The target was a DUF3465 domain-containing protein from Acidobacteriota, and the sequence used may be a single domain of it. Its site was a patch of strands and flanking loops, rich in histidine and glycine, with hydrophobic side chains among polar and charged ones.

Target sequence: MRIGLGVALLFCTTGAAFAAKDVPVPTSCTPQVNAGLAQMIAQHPTRDIDNVMACGIATQRSRVQRGGPHGSHHVTTIAVTLPDGQKVNVQIVTNDDLDGPVVVQVNDPVFAYGQGYISHGLWAAGIHDTHCSTHRGADNGWVVVAGVKTPKSCPNTR

Starting minibinder, 91 residues: MSELDRRIEDIARRFARDNGRVYERHPARAPAARPGESFEEFAIRLFRAIADGRGGELERAFRAVFFSSERSEIRAIRYLSELEEVIDRYR

A model of the two together, with the target as the first chain:
């Protein structure tokens, strides 16, 4: 065999300046899964917070929010139960260009992991950047809709 | 003022509070603004125009400012998606 292990074995690790942590998806949505979200809501940060998890039940079908040069997004709302029993609505925003469309139906169970932010309108909070990490300190994000995880994996995991 | 109108204004005011620094620094803002108009007043006018389906050139100028970077786009999407939800629920 003259075809060596050349380019085929390279597995271009090109440009990984860092390795991002994979956080497992919980096996079930309990109020304790939402503890970090509850803490963020209580603190009312003015900045987006890395590494926030939420889980709950979708209360509406996802919608496309048209974007600009950075692509369109899918947006949905989930009803979340916090550890103290309080129920809040949480916005989930996924990037169509990075992960493809994430379609959600009413009553789908949803888990989301990404960057959290405070909201004051229809939602208490939101989560976005549910994709593979793009900066230091952020774990690899994901969203799981009715058992289907997006993205399936991230190339820079260590 | 209708319930829809109140909710649109509330969304616009929150948008303006959270995003005024982006607007103030962007060179394209001048064609969209009226003399003496605060960013809050601009945001209310913009969100009402979008809700009425009459965004037109105003909406294009807004997108040129806020969709110029991923960070500003994500911030704007939070409020535009809320606007669409409010319209669907309260129209």
């Amino acid at each position: 065999m003259r075809i060596g292990l050349g380019v085929a074995l390279l597995f271009c690790t090109t440009g990984a300046a860092f390795a991002a942590k994979d956080v497992p998806v919980p096996t079930s949505c309990t109020p304790q899964v939402n503890a970090g979200l509850a803490q963020m809501i209580a603190q009312h940060p003015t900045r987006d917070i890395d590494n926030v998890m939420a889980c709950g039940i979708a209360t509406q079908r996802s919608r496309v929010q048209r974007g600009g040069p950075h692509g369109s997004h899918h947006v949905t709302t989930i009803a979340v139960t916090l550890p103290d029993g309080q129920k809040v609505n949480v916005q989930i925003v996924t990037n169509d260009d990075l992960d493809g469309p994430v379609v959600v139906q009413v009553n789908d169970p949803v888990f989301a992991y990404g960057q959290g932010y405070i909201s004051h309108g229809l939602w208490a909070a939101g989560i976005h950047d549910t994709h593979c990490s793009t900066h230091r300190g952020a774990d690899n994000g994901w969203v799981v809709v009715a058992g289907v995880k997006t993205p399936k994996s991230c190339p820079n995991t260590r | 003022m209708s319930e829809l109108d109140r909710r649109i204004e509330d969304i616009a005011r929150r948008f303006a509070r959270d995003n005024g620094r982006v607007y103030e620094r962007h060179p394209a803002r001048a064609p969209a603004a009226r003399p003496g108009e605060s960013f809050e007043e601009f945001a209310i006018r913009l969100f009402r125009a979008i809700a009425d389906g009459r965004g037109g050139e105003l909406e294009r100028a807004f997108r040129a400012v806020f969709f110029s970077s991923e960070r500003s786009e994500i911030r704007a999407i939070r409020y535009l998606s809320e606007l669409e939800e409010v319209i669907d629920r309260y129209r």

At the start, the binder made most of its contacts through helix 5, with smaller contributions from helices 1 and 4. All structures and binding effects here were computed, and none was checked by experiment. Each trial mutated the best design so far, the incumbent, and was compared with it.

In trial 1, when Ala33 to Met, Arg63 to Gln and Ala64 to Glu were introduced, the predicted complex was about as tight as before. Binder positions 33, in a loop, and 64, on helix 4, made no lasting target contact either way. Binder Arg63 had only grazed target Gln65, Arg66 and Gly67, and its replacement grazed just Arg66. The mutations were not kept.

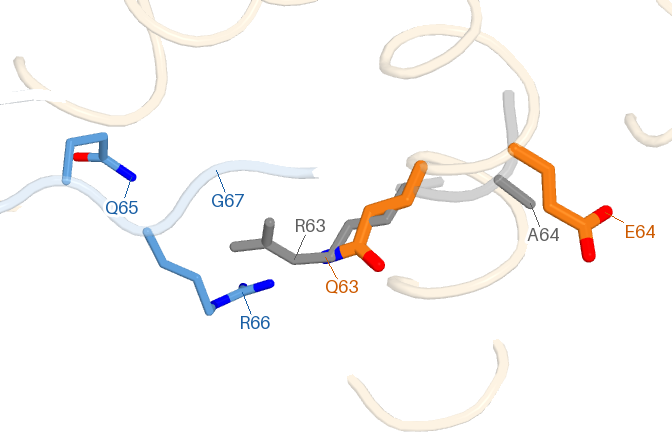
Arg63 to Gln and Ala64 to Glu near target Gln65, Arg66 and Gly67, with old side chains gray, new ones orange and target residues blue. Dashes in these pictures mark polar contacts in a single prediction; the text follows the consensus of the predictions, so the two can differ.

Trial 2, Ala64 to Glu alone, was expected to leave the complex essentially unchanged. Neither side chain engaged the target steadily, and the starting design remained the incumbent.

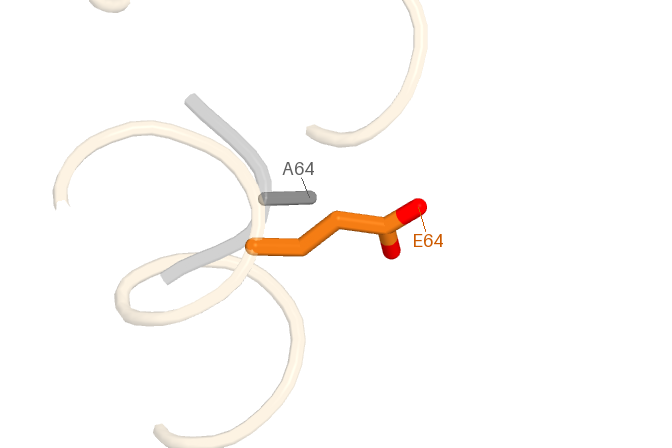
Ala64 to Glu, with no target residue close enough to draw.

Trial 3 modeled Glu73 to Ala, which appeared to enhance binding greatly. This helix 5 glutamate had rested against target Gly67 and His70 and hydrogen-bonded to the backbone of Gly68 and His70, whereas alanine merely brushed target His73. Binder Glu70 moved its contacts from target His70 to His73, binder Arg63 gained a hydrogen bond to target Gln65, and binder Arg14 eased off target His120.

Why would giving up hydrogen bonds help? Plausibly the long, charged side chain was costly to bury and kept the helix from settling. Ala73 was carried forward.

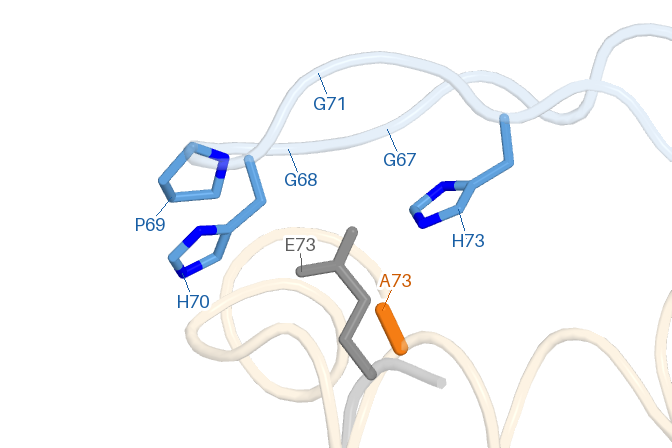
Glu73 to Ala beside target Gly67, Gly68, His70 and His73.

Swapping in Phe67 to Ser and Glu82 to Leu in trial 4 gave a far weaker predicted binder. Phe67, on helix 4, had covered target Gly67, and Glu82, on helix 5, had lain against target Gly121 and Trp123. The variant could not be placed reliably. Glycine leaves backbone exposed for a flat ring to cover, so losing phenylalanine may have hurt, though neither mutation was isolated.

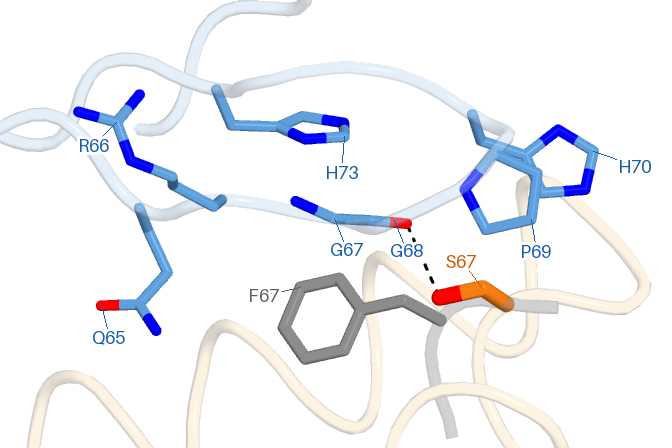
Phe67 to Ser near target Gln65, Gly67, His70 and His73.

Trial 5, Arg14 to Ile, Glu70 to Arg and Asp88 to Asn, was flagged by the prediction as probably much looser than the incumbent. Binder Glu70 had hydrogen-bonded to target His73 and Asn95, Asp88 had formed a salt bridge with target Arg63, and Arg14 had hardly reached target His120. No dependable bound arrangement emerged. Reversing one interface charge and neutralizing another could each have contributed.

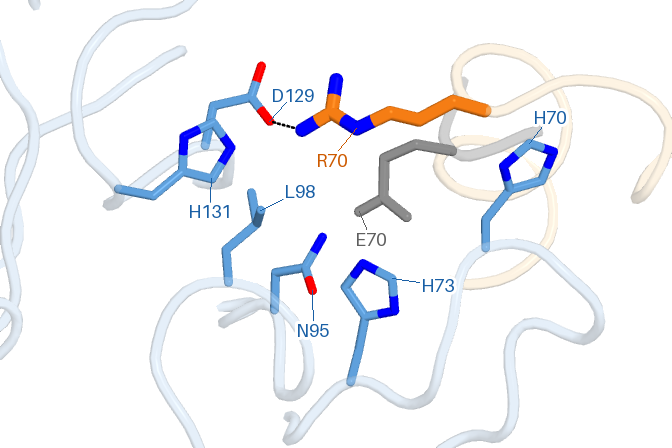
Glu70 to Arg among target His70, His73, Asn95 and Asp129.

The Glu84 to Gln variant of trial 6 was expected to bind about as well as the incumbent. This helix 5 position lost a salt bridge to target Arg63 and a hydrogen bond to target Gln65, and binder Glu85 lost its own bridge to that arginine. Binder Ser81 gained a hydrogen bond to target Gln91. Either that compensated or the lost links were worth little, and Glu84 stayed.

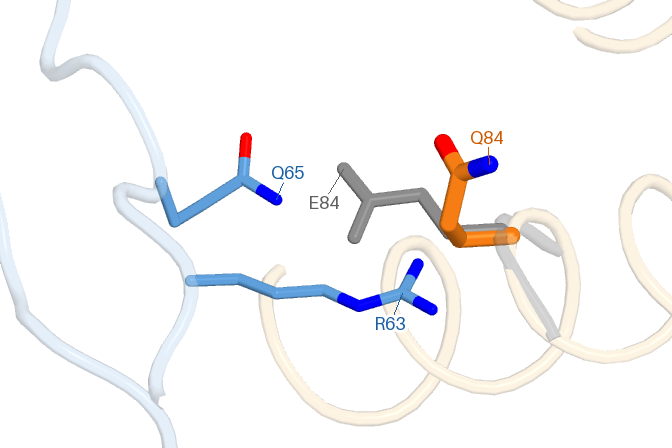
Glu84 to Gln beside target Arg63 and Gln65.

When binder Arg63 to Val was introduced in trial 7, the modeled complex was weaker. From helix 4, arginine had hydrogen-bonded to target Gln65 and the backbone of Arg66, despite that residue's like charge. Valine simply leaned on target Gly67. Binder Ser81 gained hydrogen bonds, but Glu70, Glu84 and Glu85 each lost a contact. Relieving the repulsion apparently did not make up for a side chain unable to hydrogen-bond.

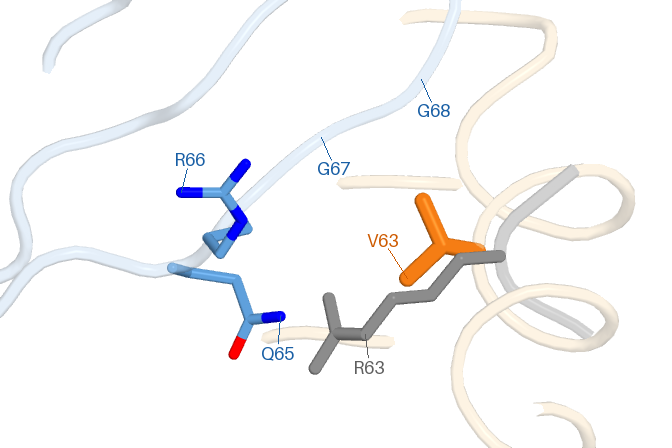
Binder Arg63 to Val near target Gln65, Arg66, Gly67 and Gly68.

Note trial 8, where Arg78 to Leu, Glu82 to Ser and Glu85 to Tyr were expected to weaken the complex severely. On helix 5, Arg78 had paired with target Asp48 and lain against Tyr117. Glu82 had contacted target Gly121 and Trp123, and Glu85 had reached target Gln60, Arg63 and Leu122. The variant's placement was uncertain. Leucine cannot form a salt bridge, which made it a reasonable suspect, though not the only one.

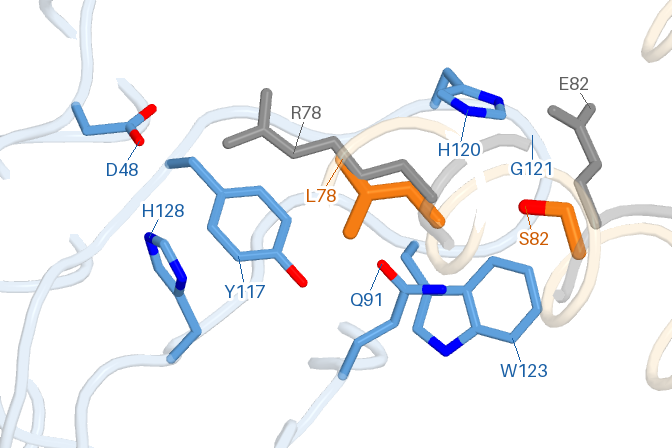
Arg78 to Leu and Glu82 to Ser near target Asp48, Tyr117, Gly121 and Trp123.

Modeled in trial 9 were Glu70 to His, Ala73 to Met and Glu82 to Val, which appeared to impair binding. Binder position 70 traded its hydrogen bonds with target His73 and Asn95 for contact with target His70. Methionine pressed against target Gly67, His70 and His73, and valine retained target Trp123. Although helix 1 gained contacts, binder Ile74 and Ile77 both lost target Val93, and Ile74 also lost His128. Refilling position 73 may have lifted the helix off the strands, but the other mutations could share the blame.

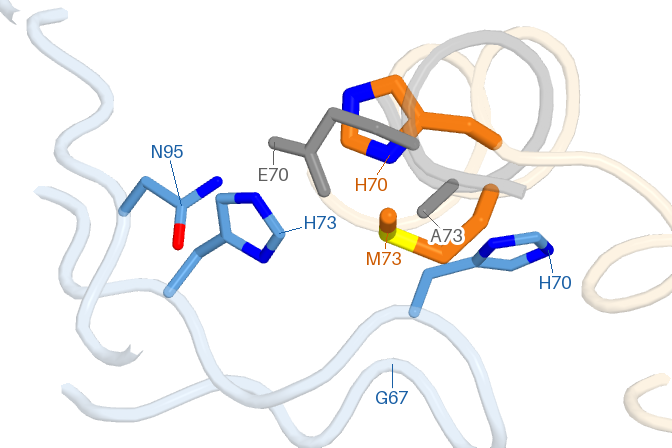
Glu70 to His and Ala73 to Met beside target Gly67, His70, His73 and Asn95.

With Glu82 to Arg and Glu85 to Asp swapped in for trial 10, predicted binding ended up far weaker. The first reversed a charge beside target Gly121 and Trp123, and the second shortened an acid that had reached target Gln60, Arg63 and Leu122. Without a trustworthy model of the complex, neither could be singled out.

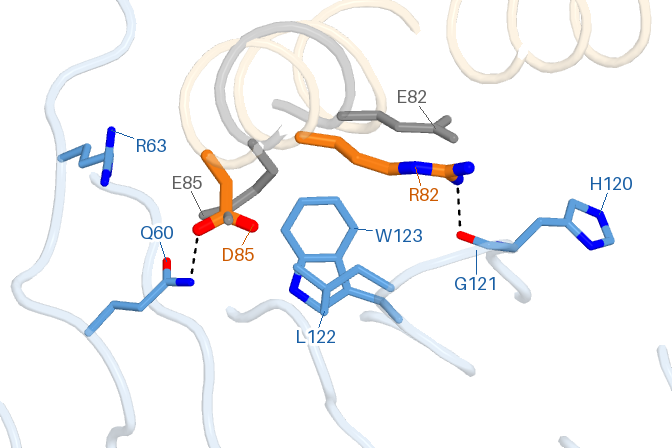
Glu82 to Arg and Glu85 to Asp near target Gln60, Arg63, Leu122 and Trp123.

Phe67 to Asn with Arg78 to Tyr, trial 11, was computed to be probably far looser than the incumbent. The pair removed both the ring over target Gly67 and the salt bridge to target Asp48, and no convincing binding geometry remained. Presumably a small amide could not supply the ring's surface, or tyrosine the arginine's charge, or both.

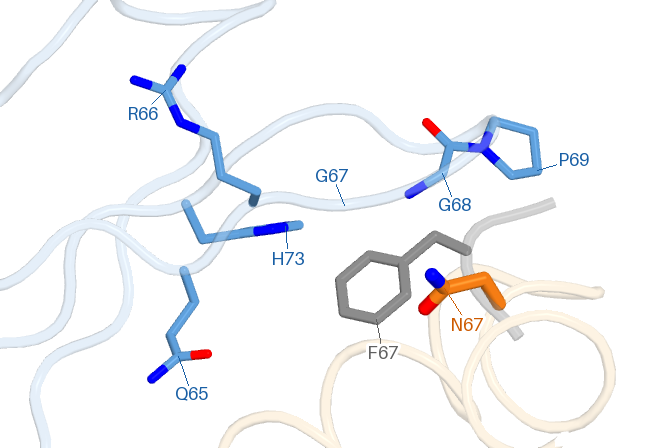
Phe67 to Asn near target Gln65, Gly67, Gly68 and His73.

The trial 12 variant, Phe67 to Arg, Ile74 to Leu and Glu82 to Thr, was expected to bind much less tightly than the incumbent. Besides altering the contacts with target Gly67, Gly121 and Trp123, it reshaped the helix 5 side chain that had fitted against target Val93 and His128. The new arginine might also have been repelled by target Arg66, but the complex was too uncertain to tell.

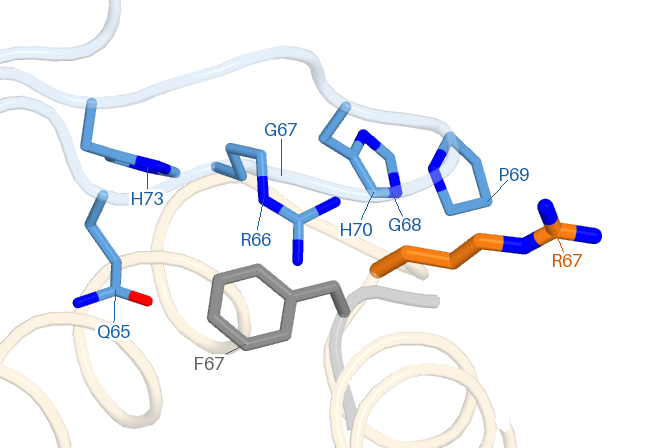
Phe67 to Arg, laid onto the earlier design's pose, near target Gln65, Arg66, Gly67 and His73.

When Arg63 to Gln and Ala64 to Glu were introduced in trial 13, the predicted complex was tighter. Binder Gln63 lay against target Gly67 and hydrogen-bonded to the Gly68 backbone, replacing arginine's bonds without putting a positive charge near target Arg66. Binder Glu64 hydrogen-bonded to target His70, which Phe67 now touched too, while binder Glu84 and Glu85 each lost a polar link. Both mutations were kept.

The same pair had made no difference in trial 1, alongside Met33 and with Glu73 still present. A likely reading is that trimming Glu73 had freed target Gly68 and His70 for helix 4.

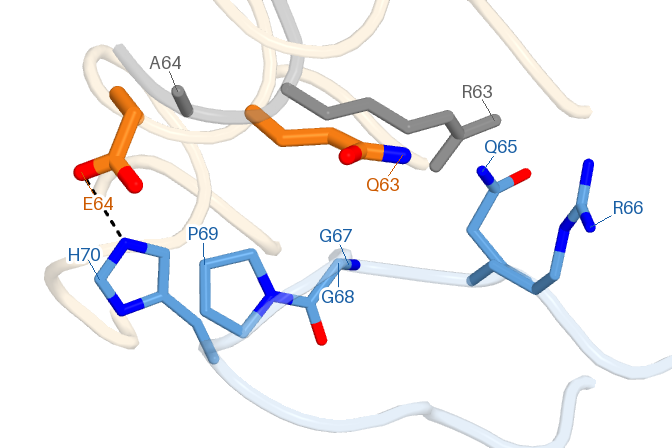
Arg63 to Gln and Ala64 to Glu beside target Arg66, Gly67, Gly68 and His70.

In trial 14, Arg7 to Glu, Glu9 to Arg and Pro31 to Leu were expected to strengthen the complex. None of these positions, on helices 1 and 2, held a steady target contact before or after. Binder Gln63 gained packing against target Gly68, and Glu64 exchanged its earlier contacts with target His70 for a backbone hydrogen bond. Those shifts did not clearly explain the gain. All three mutations joined the incumbent.

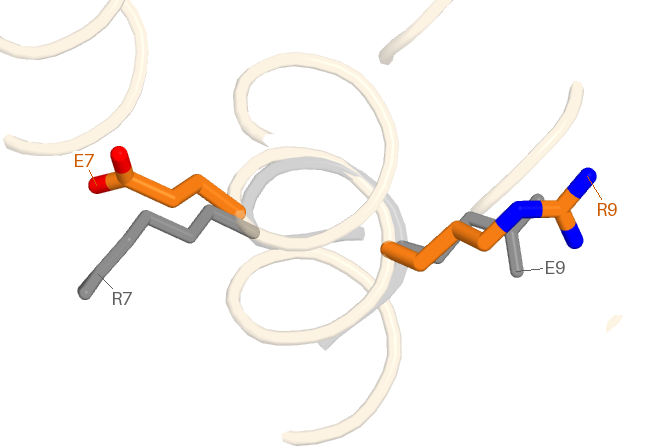
Arg7 to Glu and Glu9 to Arg, with no target residue near enough to draw.

Trial 15 modeled Arg75 to Pro, Ser81 to Trp and Asp88 to Gln, and they appeared to impair binding badly. Binder Arg75 had no regular partner on the target, but proline could have distorted helix 5. Tryptophan may have overfilled the space where Ser81 met target Trp123, and glutamine lacked the charge for Asp88's bridge to target Arg63. There was no reliable bound structure to distinguish these possibilities.

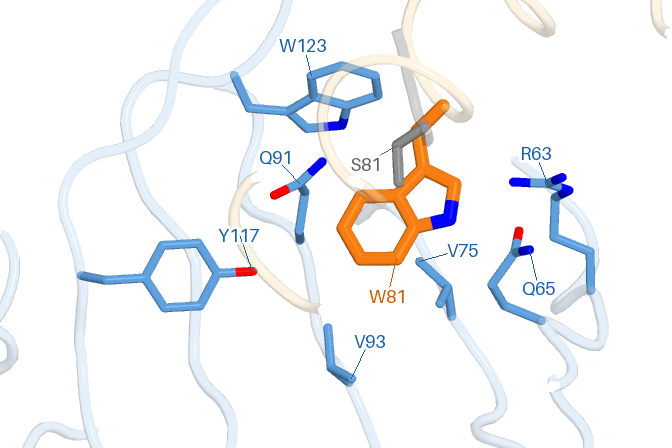
Ser81 to Trp among target Gln65, Val75, Gln91 and Trp123.

Swapping in Ser81 to Gln for trial 16 left predicted binding much like the incumbent's. Glutamine kept the contact with target Trp123, reached Val75 and hydrogen-bonded to Gln65. The cost of ordering and desolvating a longer polar side chain may have canceled those additions, and Ser81 stayed.

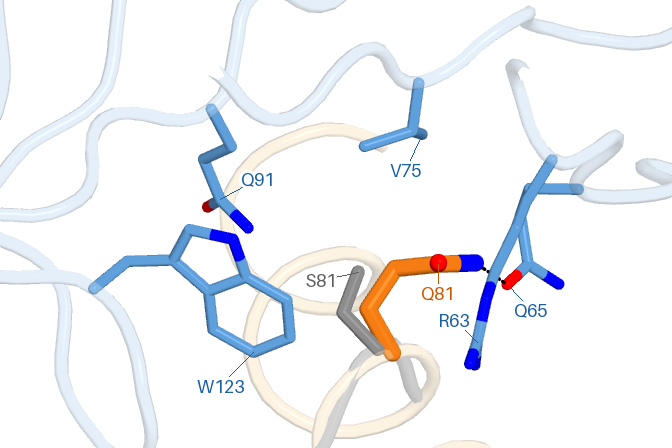
Ser81 to Gln near target Gln65, Val75 and Trp123.

Ala73 to Leu with Ile74 to Ser, trial 17, was flagged by the prediction as probably far looser than the incumbent. Leucine made fuller contact with target His73 than alanine had. Serine hydrogen-bonded to target His128 but gave up isoleucine's packing against Val93 and Tyr117, and helix 4 lost contacts too, although Phe67 gained a backbone hydrogen bond. Lost hydrophobic contact at binder position 74, crowding at 73, or both could have been responsible.

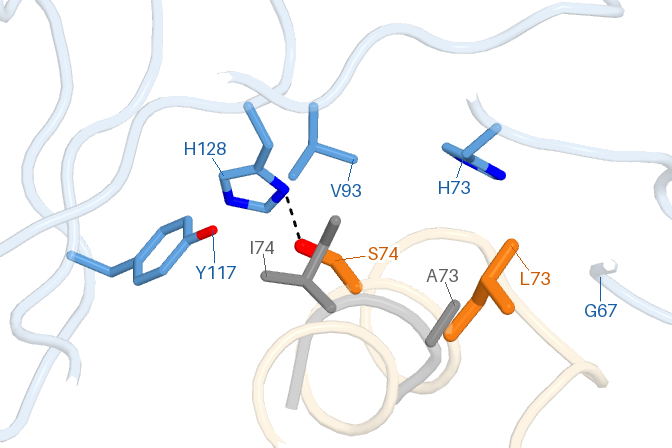
Ala73 to Leu and Ile74 to Ser near target His73, Val93, Tyr117 and His128.

The best design overall came from trial 14 and was predicted to bind far better than the start. It carried Arg7 to Glu, Glu9 to Arg, Pro31 to Leu, Arg63 to Gln, Ala64 to Glu and Glu73 to Ala.

Final sequence: MSELDREIRDIARRFARDNGRVYERHPARALAARPGESFEEFAIRLFRAIADGRGGELERAFQEVFFSSERSAIRAIRYLSELEEVIDRYR

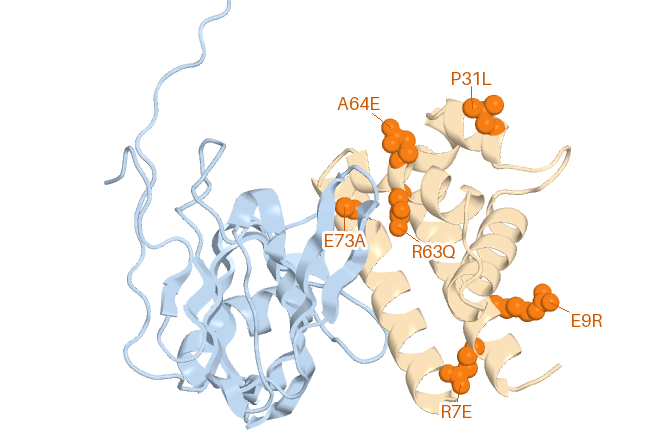
The whole final complex, with the target pale blue, the binder pale orange and side chains that differ from the start as orange spheres.

For this target, the predictions favored a helix seated against the strands, with a small side chain at binder position 73, the clearest single lesson. Hydrophobic Ile74 and Ile77 covered the patch around target Val93, flanked by an acid at 70 for target His73 and Asn95, an arginine at 78 for target Asp48, and an acid at 88 for target Arg63. Binder Glu82 rested on the target's His120 and Gly121. On helix 4, they favored an aromatic ring at 67 and, once 73 was small, glutamine at 63 together with glutamate at 64. Binder positions 81 and 84 tolerated glutamine.

The predictions disfavored valine at binder position 63, along with combinations that enlarged 73, made 74 small and polar, removed Phe67 or Arg78, reversed the charge at 70 or 82, or put proline and tryptophan into helix 5. Because those mutations came in groups, they are best read as risks to avoid, with their individual costs unknown.